Side-chain changes in a minibinder against bacterioferritin

The starting design was a 75-residue minibinder that laid its first two helices and the following loop against a helical face of bacterioferritin, an iron storage protein, from Bacillota. All structures and binding outcomes here were computed, and none was measured.

Target sequence: MDDKFVSSLQSFYKLETFQVAFYKAQISTSTDEYYRKAFEKMVQIESGHADFFAQVLDKAQLEIPTFAGSLFQLAGGFVGEMVESTGPVNTCKLGVALENKAIEAYRAFITESKNKNYSVIRDTLMEYLLDEEFHTLWLREYMNNNPHH

Starting binder: MSETAKRVLEHLDKQIKIFLELKFGDDFDEVSEEEKQKFYNNVLIKVIARVLAEEGGAFDDETLDRLRKLLKELQ

Predicted structure:
Amino acid sequence: MDDKFVSSLQSFYKLETFQVAFYKAQISTSTDEYYRKAFEKMVQIESGHADFFAQVLDKAQLEIPTFAGSLFQLAGGFVGEMVESTGPVNTCKLGVALENKAIEAYRAFITESKNKNYSVIRDTLMEYLLDEEFHTLWLREYMNNNPHH
Amino acid sequence: MSETAKRVLEHLDKQIKIFLELKFGDDFDEVSEEEKQKFYNNVLIKVIARVLAEEGGAFDDETLDRLRKLLKELQ
Repeated sequence: MDDKFVSSLQSFYKLETFQVAFYKAQISTSTDEYYRKAFEKMVQIESGHADFFAQVLDKAQLEIPTFAGSLFQLAGGFVGEMVESTGPVNTCKLGVALENKAIEAYRAFITESKNKNYSVIRDTLMEYLLDEEFHTLWLREYMNNNPHH
Repeated sequence: MSETAKRVLEHLDKQIKIFLELKFGDDFDEVSEEEKQKFYNNVLIKVIARVLAEEGGAFDDETLDRLRKLLKELQ
């Protein structure tokens, strides 16, 4: 693997760690079980993403950036807790903005994987991009159906 | 059909089924198959439309062609 591709894998590990912590902060909200269960599923899916990037790095005997990942986890938790206190609509608005950034990053990484002929992970990256699209869809639909929360 | 296209279509199906289960919750087994299919198709249309509009560069031509065909059949 070239250095740029390795750096991208490490960056995605950190991104996914941020997202996990961001969504975890939403699970302890009020009695809306639909809302809580959706964020529990998002945490499960994003944790699987983080694990995938860690596994790819580990199999290649490359460093998993656990210190930087811990910093991203703290940042995601902090941002998640702050927006959670402002209510579900603001939480979903910020969630959509964060998911759009993740989608942009996945789109760019998929292009990088094509250009470097690392096709072995490309299909997984496409699946992960779709996961972010589904998260964005759910967040937008929740806001539209619950505009006063 | 290529392996990539198969994986994409299977992943869409898997994720929409998660939405379906979240949507109906405890009522999942009591909701008619017609209502489940309507919800399934609505989510599928929305995601395919997003992919074709914004994410075409991330997918190979065969996958995009299958998604375009599927979108036309659903509309």

Binder helix 1 ran from the target's acidic D123, E127 and D131, past L130 and F134, to Y34, K37 and A38. Helix 2 came back across target L137 and E133 toward R107 and I110, and the loop lay against target M126, L129 and L130. Each round made a change to the working design, meaning the best binder so far, and was judged against it.

Round 1 made the change I16L, which was predicted to be strongly damaging. The binder's isoleucine in helix 1 rested against target F134, and leucine did too. The contacts therefore did not explain the loss, although the different branching of leucine may have fitted less well beside the aromatic ring.

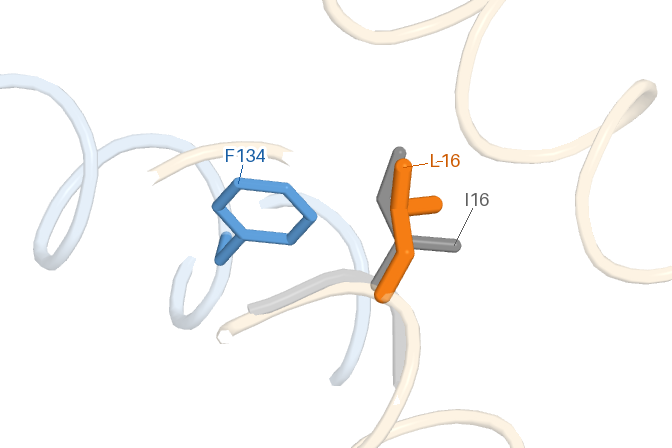
I16L beside target F134, with the old side chain in gray, the new one in orange and target residues in blue. Each close-up shows one of several predicted models, with close polar atoms joined by dashes; the discussion ignores those that don't recur across predictions.

Round 2 tried E55F, and the predicted effect was sharply negative. On helix 2, the glutamate had formed a salt bridge with target R107 and touched L129, while lying near the like-charged E133. With phenylalanine, the binder could not be placed reliably. A bulky nonpolar ring probably made a poor neighbor for those charged side chains.

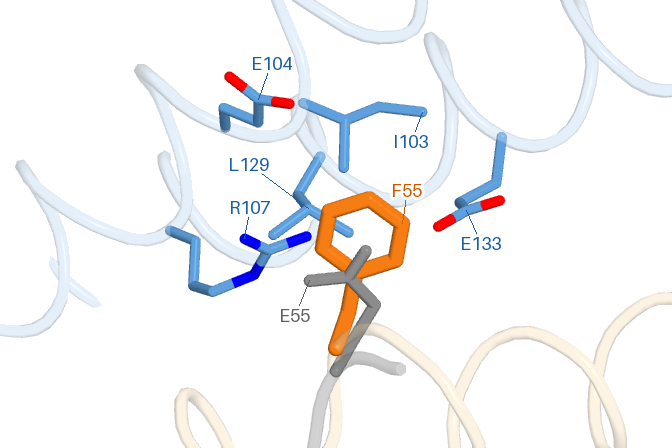
E55F laid onto the earlier pose, with target I103, R107, L129 and E133.

In round 3, L22W was computed to be highly unfavorable. The helix 1 leucine had nestled against target Y34, K37 and A38. Tryptophan kept A38 but traded the others for target K41 and W138, while binder R50 gained packing against target E133. The larger ring apparently could not occupy the leucine's spot, and its new contacts did not compensate.

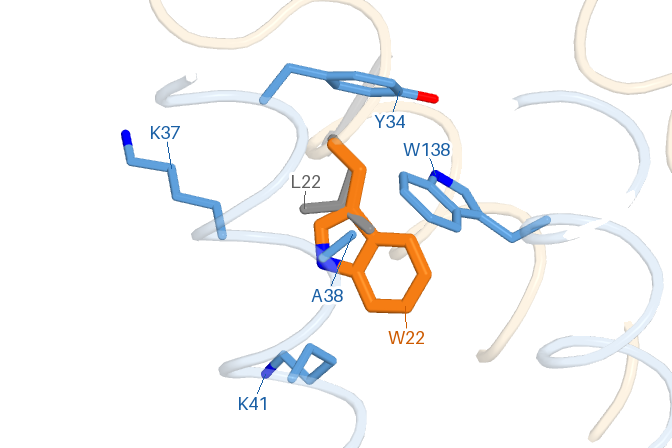
L22W among target Y34, K37, A38, K41 and W138.

Round 4 introduced F59L, which was expected to reduce affinity greatly. The loop phenylalanine had covered a hydrophobic patch formed by target M126, L129 and L130, and the leucine variant had no dependable binding pose. Since leucine is also hydrophobic, the patch seemed to need the size or flat face of the ring as well.

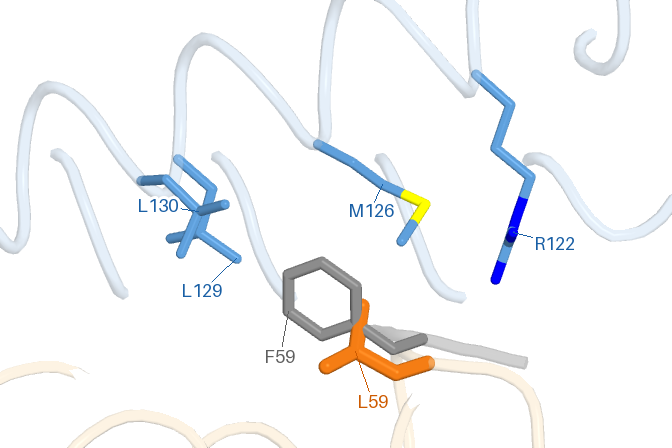
F59L with target R122, M126, L129 and L130.

T4K, in round 5, was predicted to be very damaging. Near the start of helix 1, threonine had hydrogen bonded to target D123 and sat against both D123 and M126. Lysine left the binder's placement uncertain. A positive charge near an aspartate looks attractive, but a long, flexible chain may have been unable to reproduce threonine's close fit.

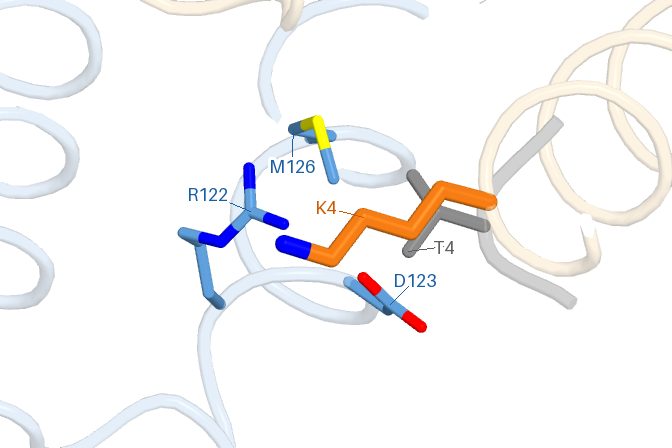
T4K overlaid on the earlier pose, near target R122, D123 and M126.

Round 6 tested A58E, with a strongly negative predicted effect. Alanine at the end of helix 2 had touched target I110. Glutamate kept that contact and also lay against target R107, though without a salt bridge, and binder R50 settled against target E133. One possible cost was partly burying a charge without a good partner.

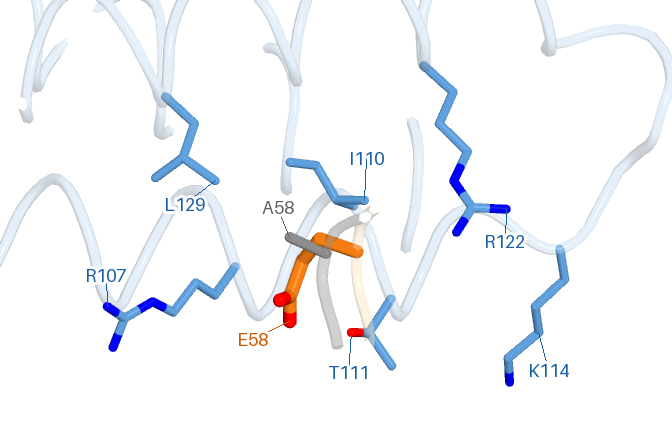
A58E with nearby target residues, including R107, I110 and K114.

Round 7 tested E55N, with a strongly positive predicted effect. Asparagine kept the contact with target L129, replaced the salt bridge to R107 with a hydrogen bond, and also hydrogen bonded to E133. Binder R50 gained packing against target E133, as did binder A58 against target R107. A neutral amide can both donate and accept hydrogen bonds, so it probably turned a repulsive acidic neighbor into a partner while still engaging the arginine. E55N was carried into the working design.

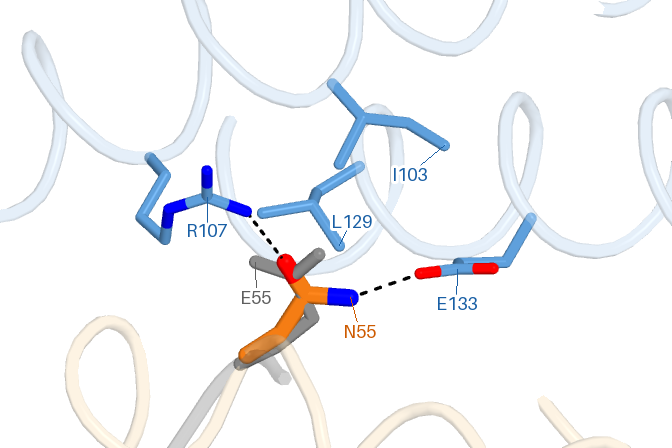
E55N among target I103, R107, L129 and E133.

In round 8, A58P was computed to be very unfavorable. Proline retained alanine's contacts with target R107 and I110 and added L129, but its surroundings rearranged. Binder N55 lost its hydrogen bond to target R107, while binder E54 paired with that arginine and came near the like-charged target E133. Binder T4 and V43 also lost contact with target M126 and F134, respectively. Proline's rigid backbone may have distorted the end of the helix.

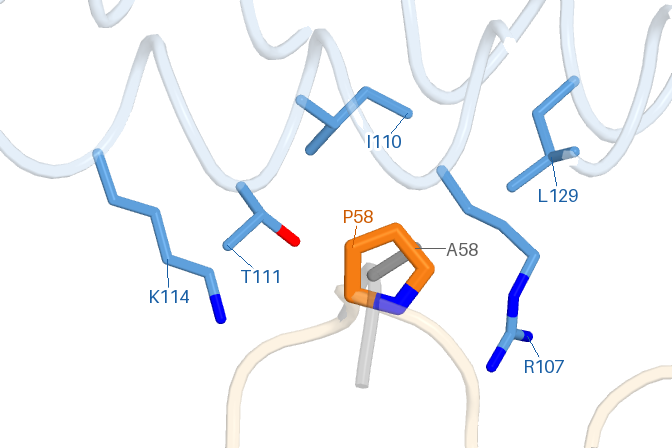
A58P with target R107, I110, T111, K114 and L129.

Round 9 brought E54F, which was expected to reduce affinity substantially. This helix 2 glutamate had only grazed target R107, and phenylalanine found no consistent partner. The binder shifted, losing T4's packing on target D123, R7's hydrogen bond to target T124 and F19's contact with target L137. So faint an original contact did not readily explain this, though longer-range attraction to the arginine might have mattered.

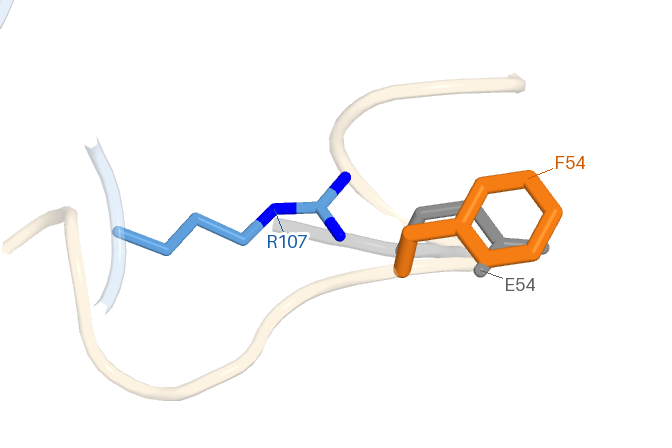
E54F near target R107.

For H11N in round 10, the predicted effect was severely negative. The helix 1 histidine had hydrogen bonded to target D131 and the backbone of E127 while lying against E127 and L130. No reliable pose emerged with asparagine. The smaller amide perhaps could not supply the same combination of polar bonding and packing.

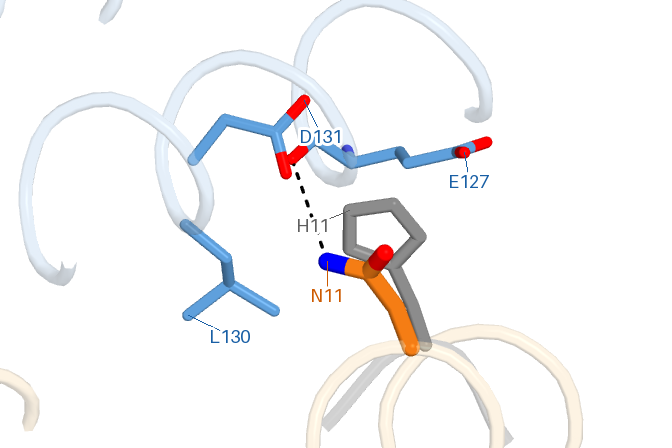
H11N with target E127, L130 and D131.

Round 11 made the change N55P, which was predicted to be damaging. Asparagine's hydrogen bonds to target R107 and E133 disappeared along with its L129 contact, and proline made no lasting contact of its own. Binder E54 formed a salt bridge with target R107 and binder R50 reached target T136, but these apparently did not make up for the missing amide.

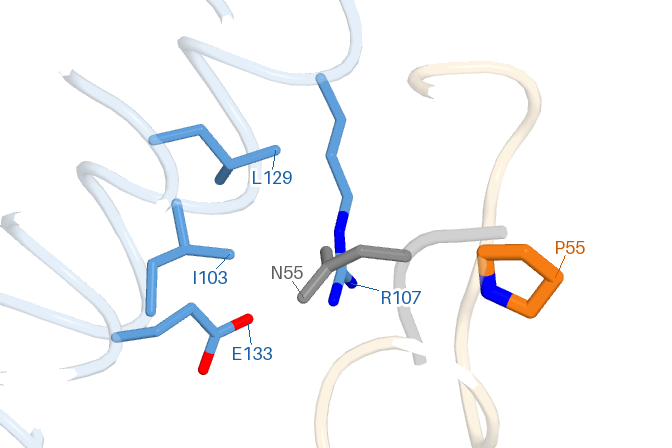
N55P beside target I103, R107, L129 and E133.

R7Y, in round 12, was computed to be strongly unfavorable. The helix 1 arginine had leaned on target D123, hydrogen bonded to T124 and formed a salt bridge with E127. The tyrosine variant could not be positioned with confidence. A broad, stiff ring was probably hard to accommodate on this polar, acidic stretch.

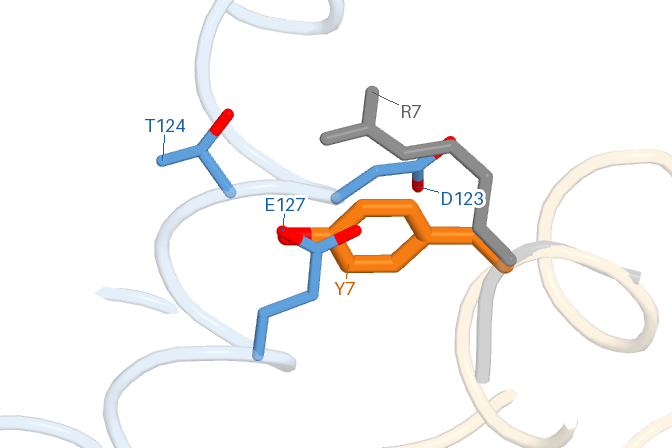
R7Y superimposed on the earlier pose, with target D123, T124 and E127.

Round 13 tried V47E, and affinity was expected to fall steeply. Valine on helix 2 had pressed against target F134. Glutamate lost that contact and sat close to target E133, and the binder shifted. The change likely carried a double penalty, removing hydrophobic cover from the ring and bringing negative charges together.

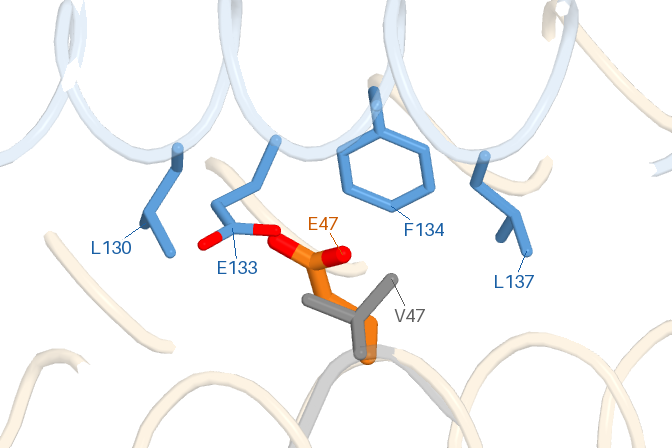
V47E with target L130, E133, F134 and L137.

In round 14, F59R was predicted to be highly damaging. Without the phenylalanine over target M126, L129 and L130, the binder again had no trustworthy pose. Arginine is large, but its charged tip is poorly suited to a greasy patch. Together with the leucine result, this suggested that neither bulk nor hydrophobicity alone was enough.

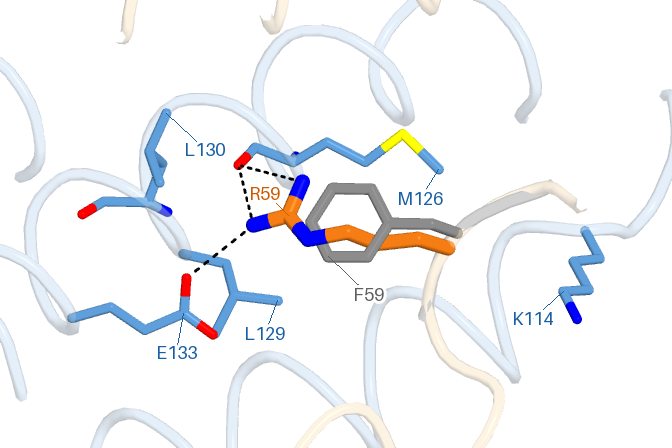
F59R with target K114, M126, L129, L130 and E133.

Round 15 introduced H11Y, whose predicted effect was markedly negative. Whereas histidine had sat at target E127, L130 and D131, tyrosine lay against target L137 and R140 in a different binding pose altogether. The longer ring presumably could not match histidine's hydrogen-bonding geometry in the original site.

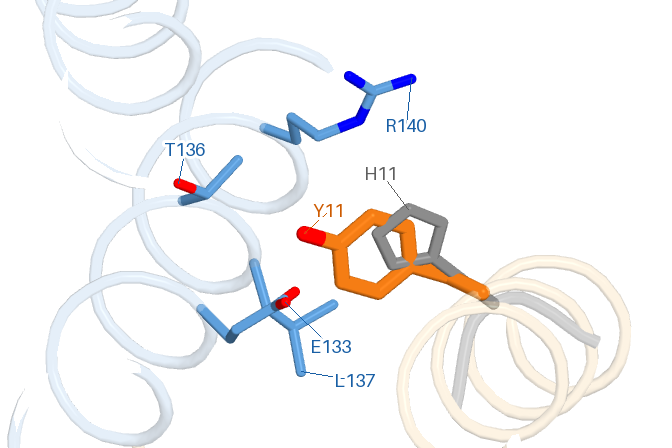
H11Y with the old binder laid onto the new pose, near target E133, T136, L137 and R140.

Round 16 introduced F19Q, which was predicted to be advantageous. The helix 1 phenylalanine had packed against target F134, L137 and W138, whereas glutamine only brushed F134 and W138. The contacts did not account for the gain. The ring may have crowded this spot, with a flexible polar side chain letting its neighbors settle more comfortably. F19Q joined E55N in the working design.

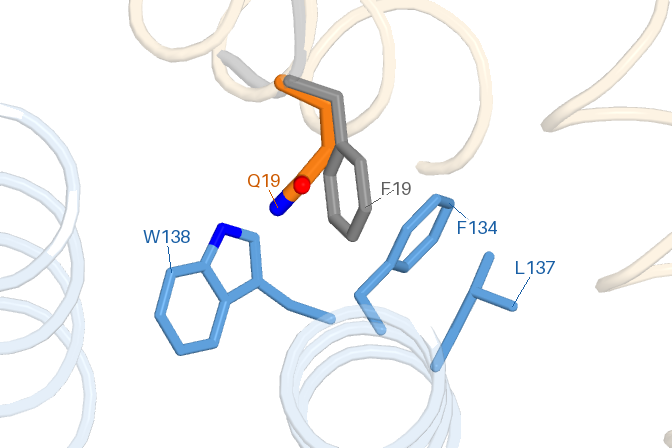
F19Q beside target F134, L137 and W138.

H11F, in round 17, was expected to reduce affinity by a wide margin. Phenylalanine stayed in histidine's place, against target E127, L130 and D131, but lost the hydrogen bonds to D131 and the E127 backbone. Because the packing survived, this pointed to histidine's ring nitrogens as an important part of its contribution.

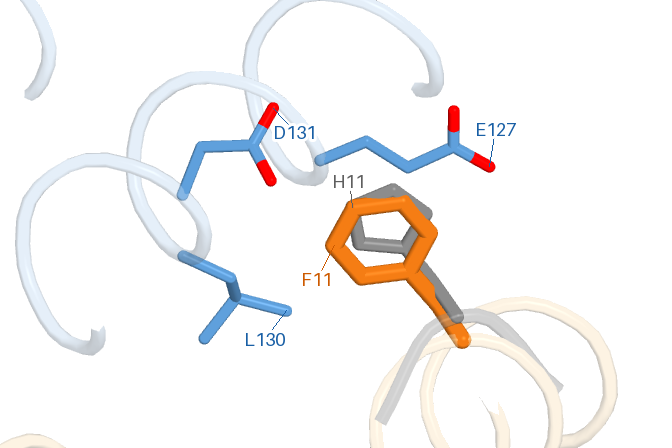
H11F with target E127, L130 and D131.

In round 18, R7N was predicted to be tolerated, leaving modelled binding about the same. Asparagine gave up arginine's salt bridges to target D123 and E127 and its hydrogen bond to T124, and hydrogen bonded to D123 instead. Positive charge thus seemed dispensable when a compact polar group could engage the surface. With no clear gain, the working design kept R7.

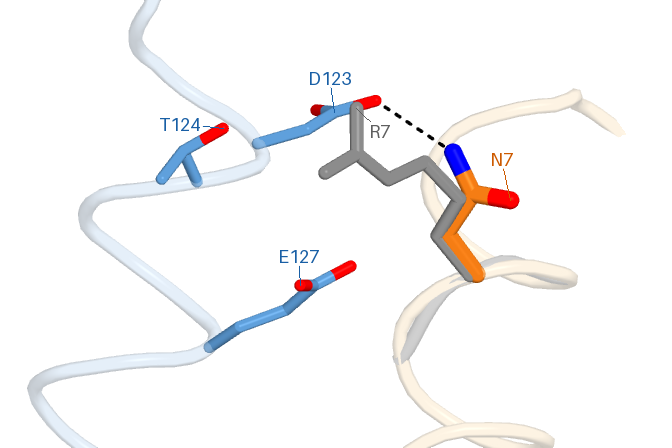
R7N near target D123, T124 and E127.

Round 19 repeated H11N, now with F19Q present, and it was again computed to be very unfavorable. This time asparagine kept the hydrogen bonds to target D131 and the E127 backbone, but lost the contact with L130. New hydrogen bonds from binder Q15 to target D131 and from binder Q19 to the backbone of target F134 did not rescue it. Read alongside H11F, this suggested that the site needed packing and hydrogen bonding together.

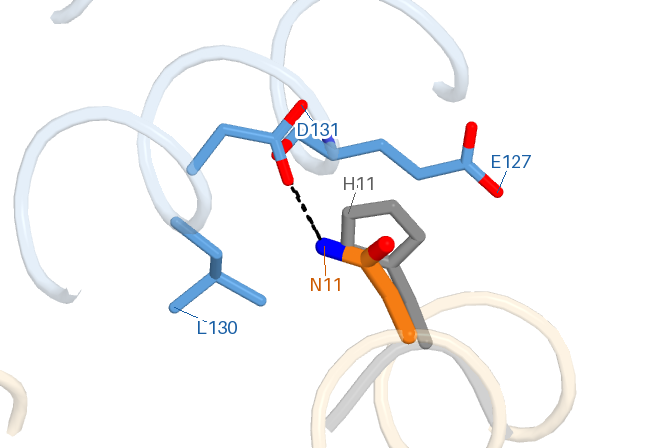
H11N beside target E127, L130 and D131.

The best design overall was F19Q+E55N, which had a confidently modelled interface and was expected to bind much more strongly than the starting design.

Final binder: MSETAKRVLEHLDKQIKIQLELKFGDDFDEVSEEEKQKFYNNVLIKVIARVLAENGGAFDDETLDRLRKLLKELQ

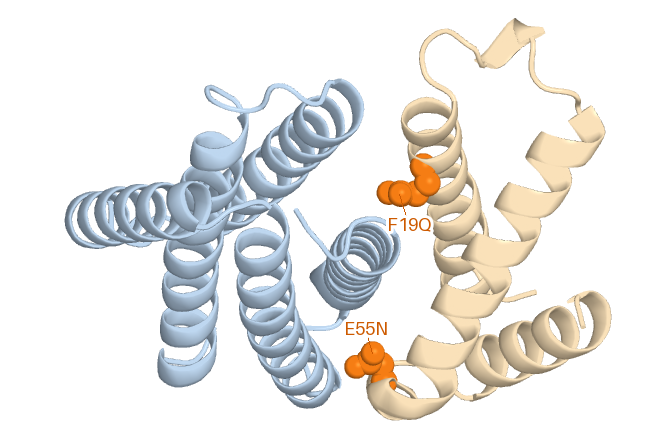
The whole final complex, with the target in pale blue, the binder in pale orange and the F19Q+E55N side chains as orange spheres.

Taken together, the predictions favored a binder with closely fitted hydrophobic contacts: isoleucine at 16 and valine at 47 against target F134, leucine at 22 against target K37 and A38, and phenylalanine at 59 over target M126, L129 and L130. Among the polar positions, they favored threonine at 4 beside target D123, histidine at 11 to combine hydrogen bonds with packing on target L130, and a neutral asparagine at 55 between target R107 and E133. Position 19 did better with glutamine than with phenylalanine, position 7 accepted arginine or asparagine, and position 58 was best left as a small alanine.

The predictions argued against aromatic replacements at binder positions 7, 11, 22, 54 and 55, lysine at 4, arginine at 59, and proline at 55 or 58. They also disfavored glutamate at 58 and at 47 or 55, where it lay close to target E133. Even leucine was a poor substitute at 16 and 59, so the modelled surface appeared to want the particular shape of each hydrophobic side chain as much as its chemistry.